A nanobody against the single-stranded DNA-binding protein of Nitrospinota

A tryptophan on a beta strand was the landmark of this site on the Nitrospinota single-stranded DNA-binding protein, and all three CDR loops of the starting nanobody (VHH) touched it. The structures and outcomes described here were all predicted computationally, and none was tested in an experiment.

Target sequence: MASFNKVLLMGNLTRDPELRYTASGAAVASFGIAVNRKFKQGDEWKDDVCFVDITVWGKQGENCAEYLSKGRPVFIEGYLRFSSWEGDGGQKRNKLDVTANTVQFLGGRGDGQRSGPNDPGDSSGMPPGDDDVPF

Starting nanobody: QVQLVESGGGLVQPGGSLRLSCAASGSLSSLDVVGWYRQAPGEQRESVASMLNNGYTRYADSVKGRFTISRDNAKNTVALQMNSLKPEDTAVYYCHAERLVFGEIIDYWGQGTQVTVSS

Backbone model:
Amino acid sequence: MASFNKVLLMGNLTRDPELRYTASGAAVASFGIAVNRKFKQGDEWKDDVCFVDITVWGKQGENCAEYLSKGRPVFIEGYLRFSSWEGDGGQKRNKLDVTANTVQFLGGRGDGQRSGPNDPGDSSGMPPGDDDVPF
Amino acid sequence: QVQLVESGGGLVQPGGSLRLSCAASGSLSSLDVVGWYRQAPGEQRESVASMLNNGYTRYADSVKGRFTISRDNAKNTVALQMNSLKPEDTAVYYCHAERLVFGEIIDYWGQGTQVTVSS
């Protein structure tokens, strides 16, 4: 194996997902997540936040746009993607973001054990959010 | 910059089969959507088949059940298997890809390969 690129993230949405469709009809959803960590510096606990842009294609992207909103917790499995663009005057812009292979909706207190298959029509389980883990 | 190069076009009899191939100059996995369009004389270019990077596919109604898109990441190619060909499938076939970069969707096009279905 000459290379490996995998990212696992757990965090909360920083904004509602934006859903778009390409000319070929492919769905794509975009949103950010905040990933917090604590660390100790001297006698104090400090917080650090990593903000990560997430892209989700296809049916999962449509599901993200339908069921997620700002503040919702998610688990993301995907890969890092580097983009580079040169603007006017030769100024170069770079970005790392994550393209998701899997998005798992977290949260939901009472029935948080529904991690089985999604029901595409209406749920035999419950609406996403407080009742089950979608997918 | 991604370049797409098609091959495999040609003349075939009705009911026959043909396999188109598209080679990409960059990693195929860096493209978000790959697929095929076609354009018959006097017609607008239309989407024939597409595949997301996760493998999900879409097909035009006129080719469902007859055409199959596939990809080979090791060979860095995408293919279109065309079975049960009809004279109506005669067109220039274009390899196509889409990539989302900084919120913009960028399209890449091949030069096209002619497919002619005629007795």

Numbering runs sequentially along each chain and follows no antibody scheme. The tryptophan was the target's W57, which met the binder's D32 and V33 in CDR1, L52 in CDR2 and L100 in CDR3. The binder's D32 also formed a salt bridge with the target's R81. CDR3 reached further, to the target's R20, T22 and S24 and to the strands carrying W85 and K95. Each step made one swap in the binder and compared it with the parent, the best design up to that point.

Step 1. R99->H changed a CDR3 arginine that lay close to the target's R81, a pairing of like charges. The variant's predicted grip on the target was far looser than before, and the parent stayed. No reliable binding pose emerged. A mostly neutral histidine should have eased the repulsion, so the contacts did not explain the loss.

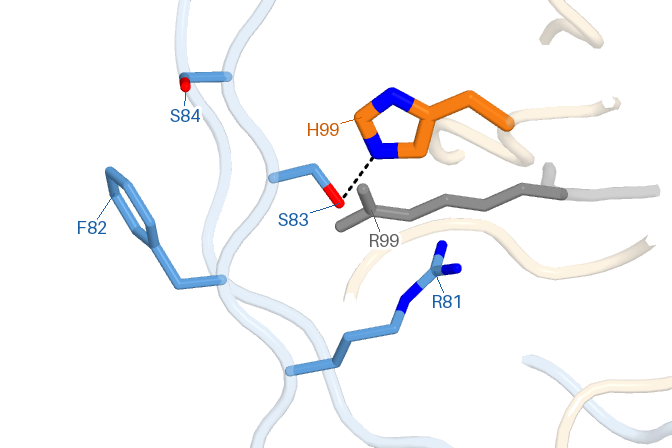
R99->H is shown near the target's R81, F82, S83 and S84, with the old side chain in gray, the new one in orange and target residues in blue. These views use one predicted model apiece and draw its polar contacts as dashes; a bond that most other predictions lack is treated as absent in the text.

Step 2. V33->Y replaced a small CDR1 side chain that rested against the target's W57. The swap was predicted to reduce affinity sharply and was dropped. The variant could not be placed on the target with confidence. With the binder's D32, L52 and L100 already gathered around that tryptophan, there was probably too little room for a tyrosine ring.

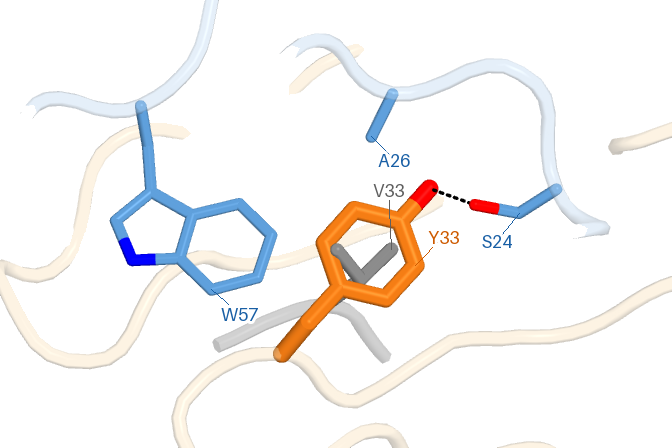
V33->Y is shown with the target's S24, A26 and W57.

Step 3. F102->L altered a CDR3 phenylalanine that lay across the target's S83, S84, W85, R93, N94 and K95. It produced weaker predicted binding, so the parent was retained. The modelled complex was too uncertain to show new contacts. Leucine may have given up the flat ring's broad contact while still leaving a bulky side chain for the loop to accommodate.

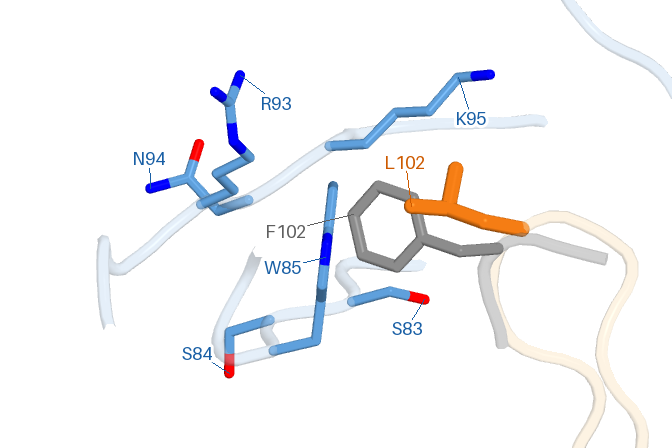
F102->L is shown beside the target's S83 to W85 and R93 to K95.

Step 4. R99->Q put a neutral amide in place of the arginine near the target's R81. Against the target, the variant was predicted to perform far worse than the parent and was set aside. Again there was no trustworthy pose. Both replacements removed the apparent charge conflict and both fared badly, which suggested that the arginine had another role, perhaps in supporting the shape of CDR3.

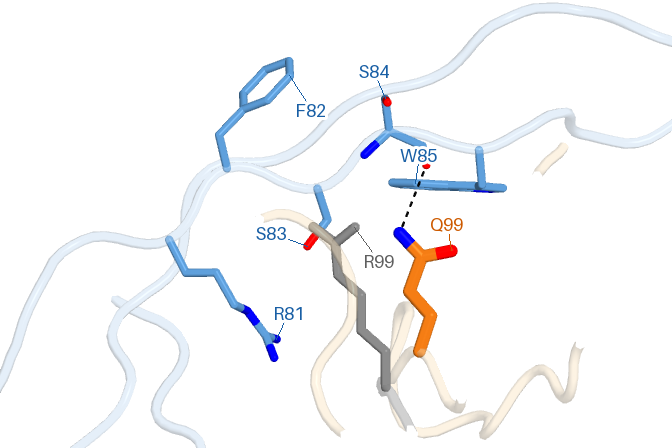
R99->Q is shown with the target's R81 through W85.

Step 5. F102->G removed the ring that spanned the target's S83 to W85 and R93 to K95. It shifted predicted binding favorably, and the variant became the parent. The glycine only grazed the target's W85, so the gain did not come from more contact at this position. Glycine can adopt backbone angles that other residues find difficult, and it may have let the loop settle more comfortably against the strands.

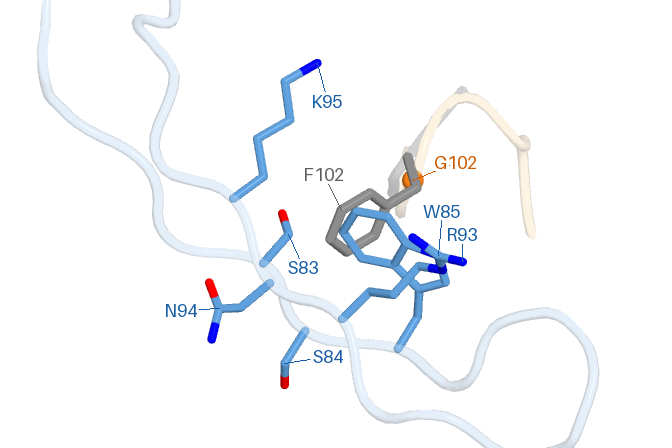
F102->G is shown against the target's S83, S84, W85, R93, N94 and K95.

Step 6. I105->L exchanged a CDR3 isoleucine, which in this parent touched the target's T22, for its isomer. The swap was predicted to be about neutral for binding and was not carried forward. Leucine touched both R20 and T22 of the target without any clear benefit. The two residues share size and hydrophobicity, and the position apparently tolerated either branching pattern.

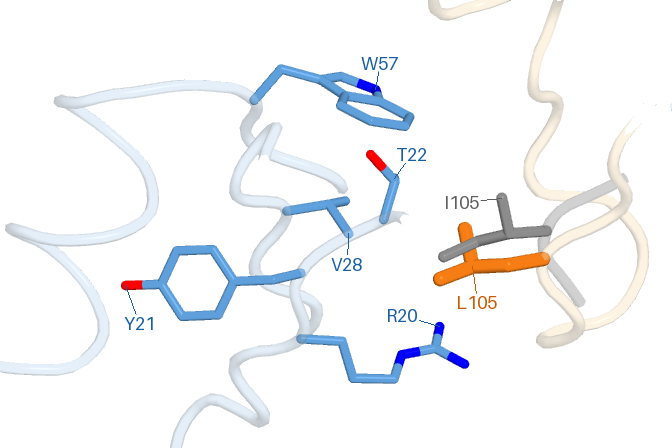
I105->L is shown with the target's R20, Y21, T22, V28 and W57.

Step 7. G102->V added a small branched side chain where glycine had brushed the target's W85. The modelled grip was much looser than before, and the parent kept its glycine. No dependable pose was found. Valine branches right next to the backbone and restricts its angles, so the result fitted the idea that this part of the loop benefited from freedom to bend.

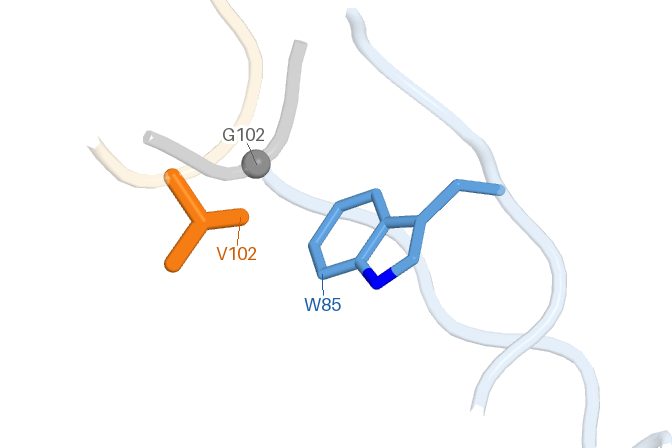
G102->V is shown next to the target's W85.

Step 8. G103->R changed the neighboring CDR3 glycine, whose backbone formed a hydrogen bond with the target's R20. The swap was predicted to enhance affinity and joined F102->G in the parent. The backbone bond persisted and the arginine made no evident new contact, so the contacts left the gain unexplained. One possibility was that a side chain here steadied a loop that otherwise had two glycines in a row.

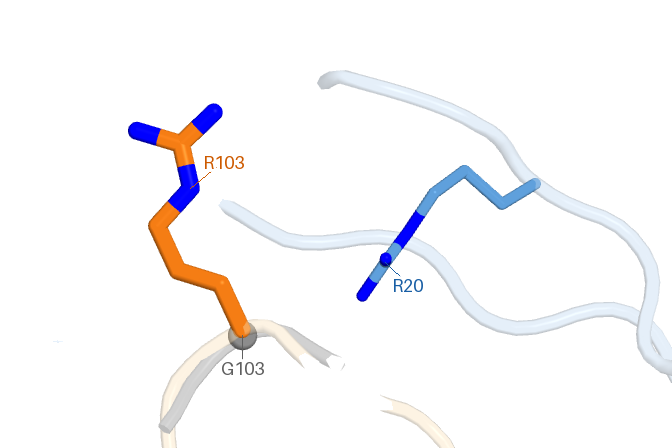
G103->R is shown with the target's R20.

Step 9. R103->Y replaced that arginine, whose only contact was the backbone bond to the target's R20. It produced tighter predicted binding, and this variant took over as parent. Tyrosine kept the bond and also lay against the target's W85 and K95. The binder's G102 gained a backbone hydrogen bond to the target's S83, while the binder's L100 lost contact with W57. An aromatic ring suits both a tryptophan and the hydrocarbon stem of a lysine, and this fit, together with the adjusted loop, probably accounted for the gain.

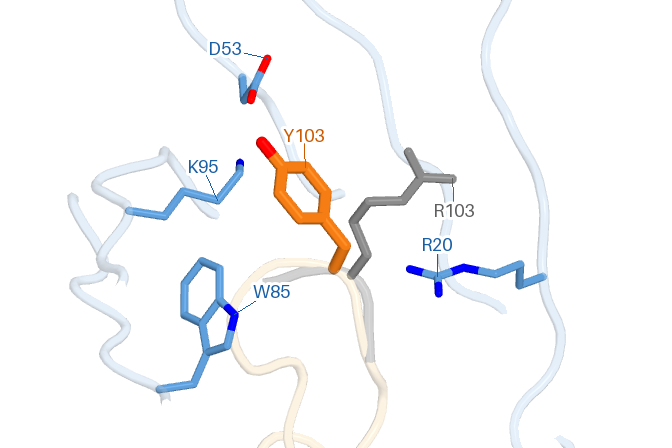
R103->Y is shown among the target's R20, D53, W85 and K95.

Step 10. E98->W changed a CDR3 glutamate that touched the target's T22 and formed hydrogen bonds with the T22 and S24 side chains and the backbone of A23 and S24. The variant was predicted to perform far worse than the parent and was discarded. Its placement on the target was unreliable. A carboxylate can accept hydrogen bonds from several hydroxyl and backbone NH groups at once. Tryptophan cannot, and its bulk probably also crowded this small polar turn.

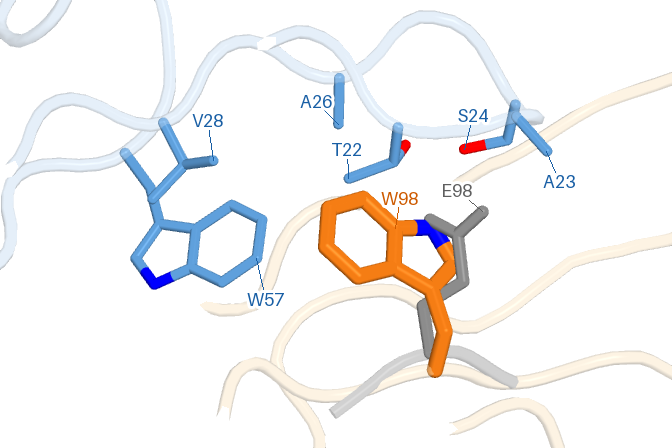
E98->W is shown with the variant laid onto the earlier design's pose, near the target's T22, A23, S24, A26, V28 and W57.

Step 11. L100->W enlarged a CDR3 leucine that now rested on the target's T55. It shifted predicted binding very unfavorably, leaving the parent in place. The prediction did not settle on a credible complex. The space over T55 probably suited a medium aliphatic side chain and could not take a rigid double ring.

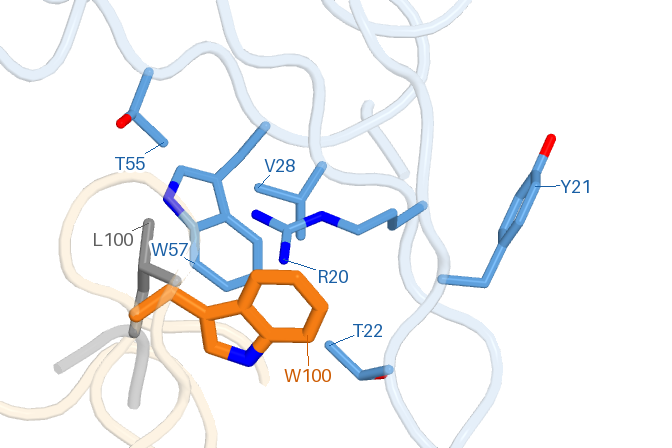
L100->W is shown with the target's R20, Y21, T22, V28, T55 and W57.

Step 12. L100->E put a negative charge in place of the leucine on the target's T55. The swap was predicted to be detrimental to binding and was not kept. Glutamate formed a salt bridge with the target's R20 and a hydrogen bond with T55, but it also came close to the target's negatively charged D97. Elsewhere, the binder's G102 gained a backbone hydrogen bond to K95 and its I105 reached W57, while its V101 lost contact with W85. That repulsion, the lost hydrophobic contact and the cost of taking a charge out of water may have outweighed the new bonds.

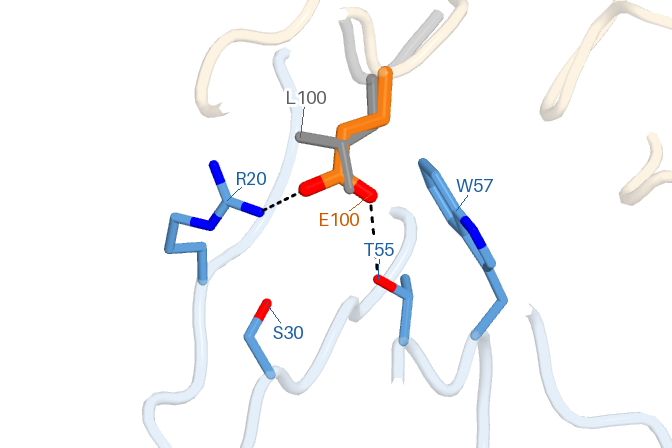
L100->E is shown with the target's R20, S30, T55 and W57.

Step 13. L100->P substituted proline for the same leucine against the target's T55. The predicted grip was far looser than before, so leucine stayed. No convincing pose was obtained. Proline has a shorter reach, lacks a backbone NH and locks a backbone angle, so it may have both given up the T55 contact and distorted CDR3.

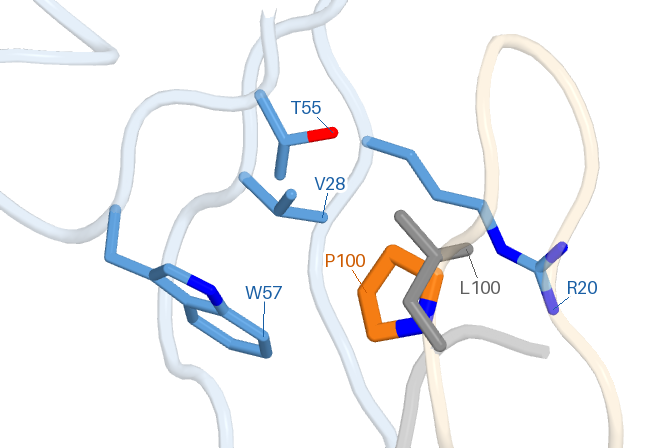
L100->P is shown with the target's R20, V28, T55 and W57.

Step 14. I105->R replaced the isoleucine that, in this parent, lay against the target's R20 and T22. The swap was predicted to reduce affinity greatly and was rejected. The variant's binding position remained uncertain. Whereas leucine had preserved the hydrophobic character of this spot, arginine probably brought an unwelcome positive charge alongside the target's R20.

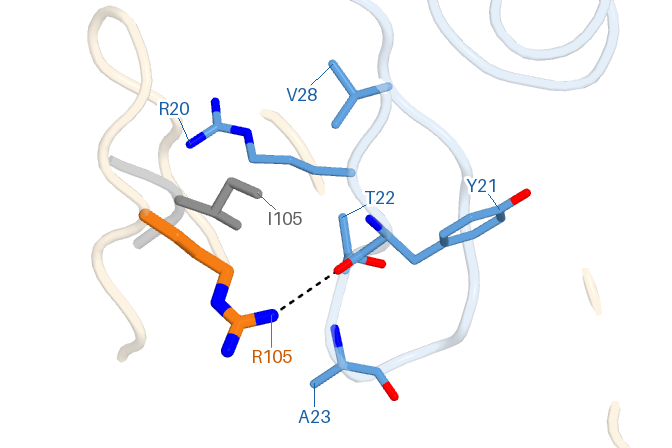
I105->R is shown with the target's R20, Y21, T22, A23 and V28.

Step 15. Y103->F removed the hydroxyl from the tyrosine that touched the target's W85 and K95 and bonded to R20 through its backbone. It produced weaker predicted binding, and tyrosine was retained. Phenylalanine kept all of those contacts, but the binder's D32 lost its hydrogen bond to the target's W57. The hydroxyl had no identified bonding partner, so its value was not directly explained. It may have suited the polar surroundings or helped set the angle at which the nanobody sat.

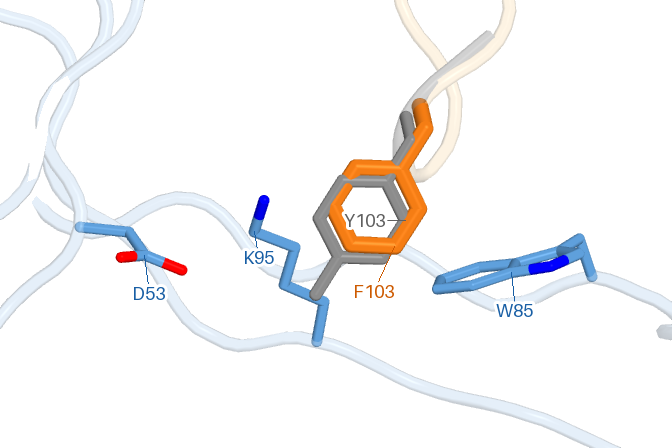
Y103->F is shown with the target's D53, W85 and K95.

Step 16. G102->Y placed a ring on the glycine whose backbone bonded to the target's S83. The variant was predicted to perform worse than the parent and was not adopted. The new tyrosine touched the target's W85, but the S83 bond disappeared and the binder's Y103 lost both W85 and K95. The binder's L100 regained the target's W57, while D32 lost its hydrogen bond to it. The new ring appeared to displace its better-placed neighbor, in keeping with glycine's advantage over every side chain tried at 102.

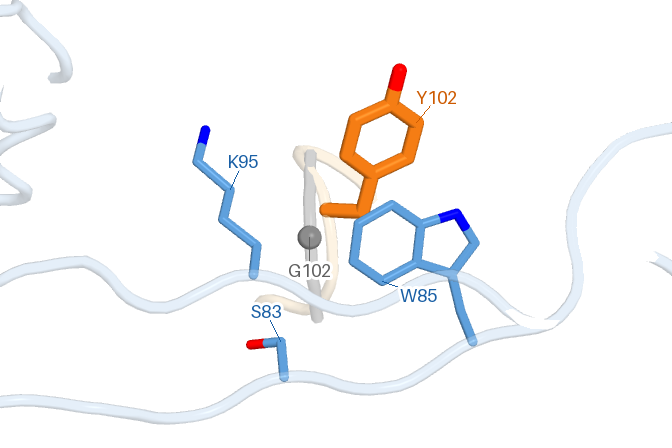
G102->Y is shown with the target's S83, W85 and K95.

The best design overall came from step 9. It carried F102->G + G103->Y relative to the start and was predicted to bind far better, with a confidently modelled interface. In that model, the binder's framework Y37 also formed hydrogen bonds with the backbone of the target's A23 and S24, while the starting bond between the binder's N53 and the target's Y79 was absent.

Final nanobody: QVQLVESGGGLVQPGGSLRLSCAASGSLSSLDVVGWYRQAPGEQRESVASMLNNGYTRYADSVKGRFTISRDNAKNTVALQMNSLKPEDTAVYYCHAERLVGYEIIDYWGQGTQVTVSS

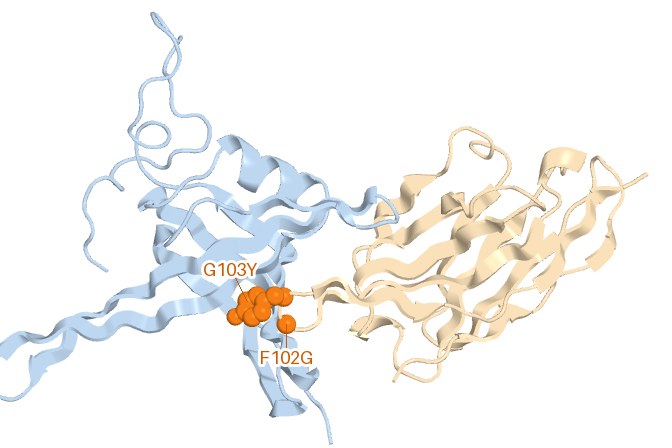
The whole final complex is shown with the target in pale blue, the binder in pale orange and the side chains that differ from the start as orange spheres.

For this target, the predictions favored surrounding W57 with modest side chains, the binder's D32, V33 and L52, with D32 also pairing with the target's R81. The target's T22 to S24 turn was well served by a hydrogen-bond acceptor, the binder's E98. Medium aliphatic residues suited the neighboring surface: leucine at binder position 100 over the target's T55, and isoleucine or leucine at 105 beside R20 and T22. Toward the target's W85, the preferred arrangement was the binder's V101, a glycine at 102 bonding to S83, and a tyrosine at 103 lying against W85 and K95 while its backbone held R20. Arginine remained the choice at binder position 99 despite the like charge nearby.

The predictions argued against large rings at binder positions 33, 98 and 100, glutamate or proline at 100, arginine at 105, any of the side chains tried at 102, and removing the hydroxyl at 103. They favored a CDR3 that fitted the strands as a whole over one that added contacts at a single residue.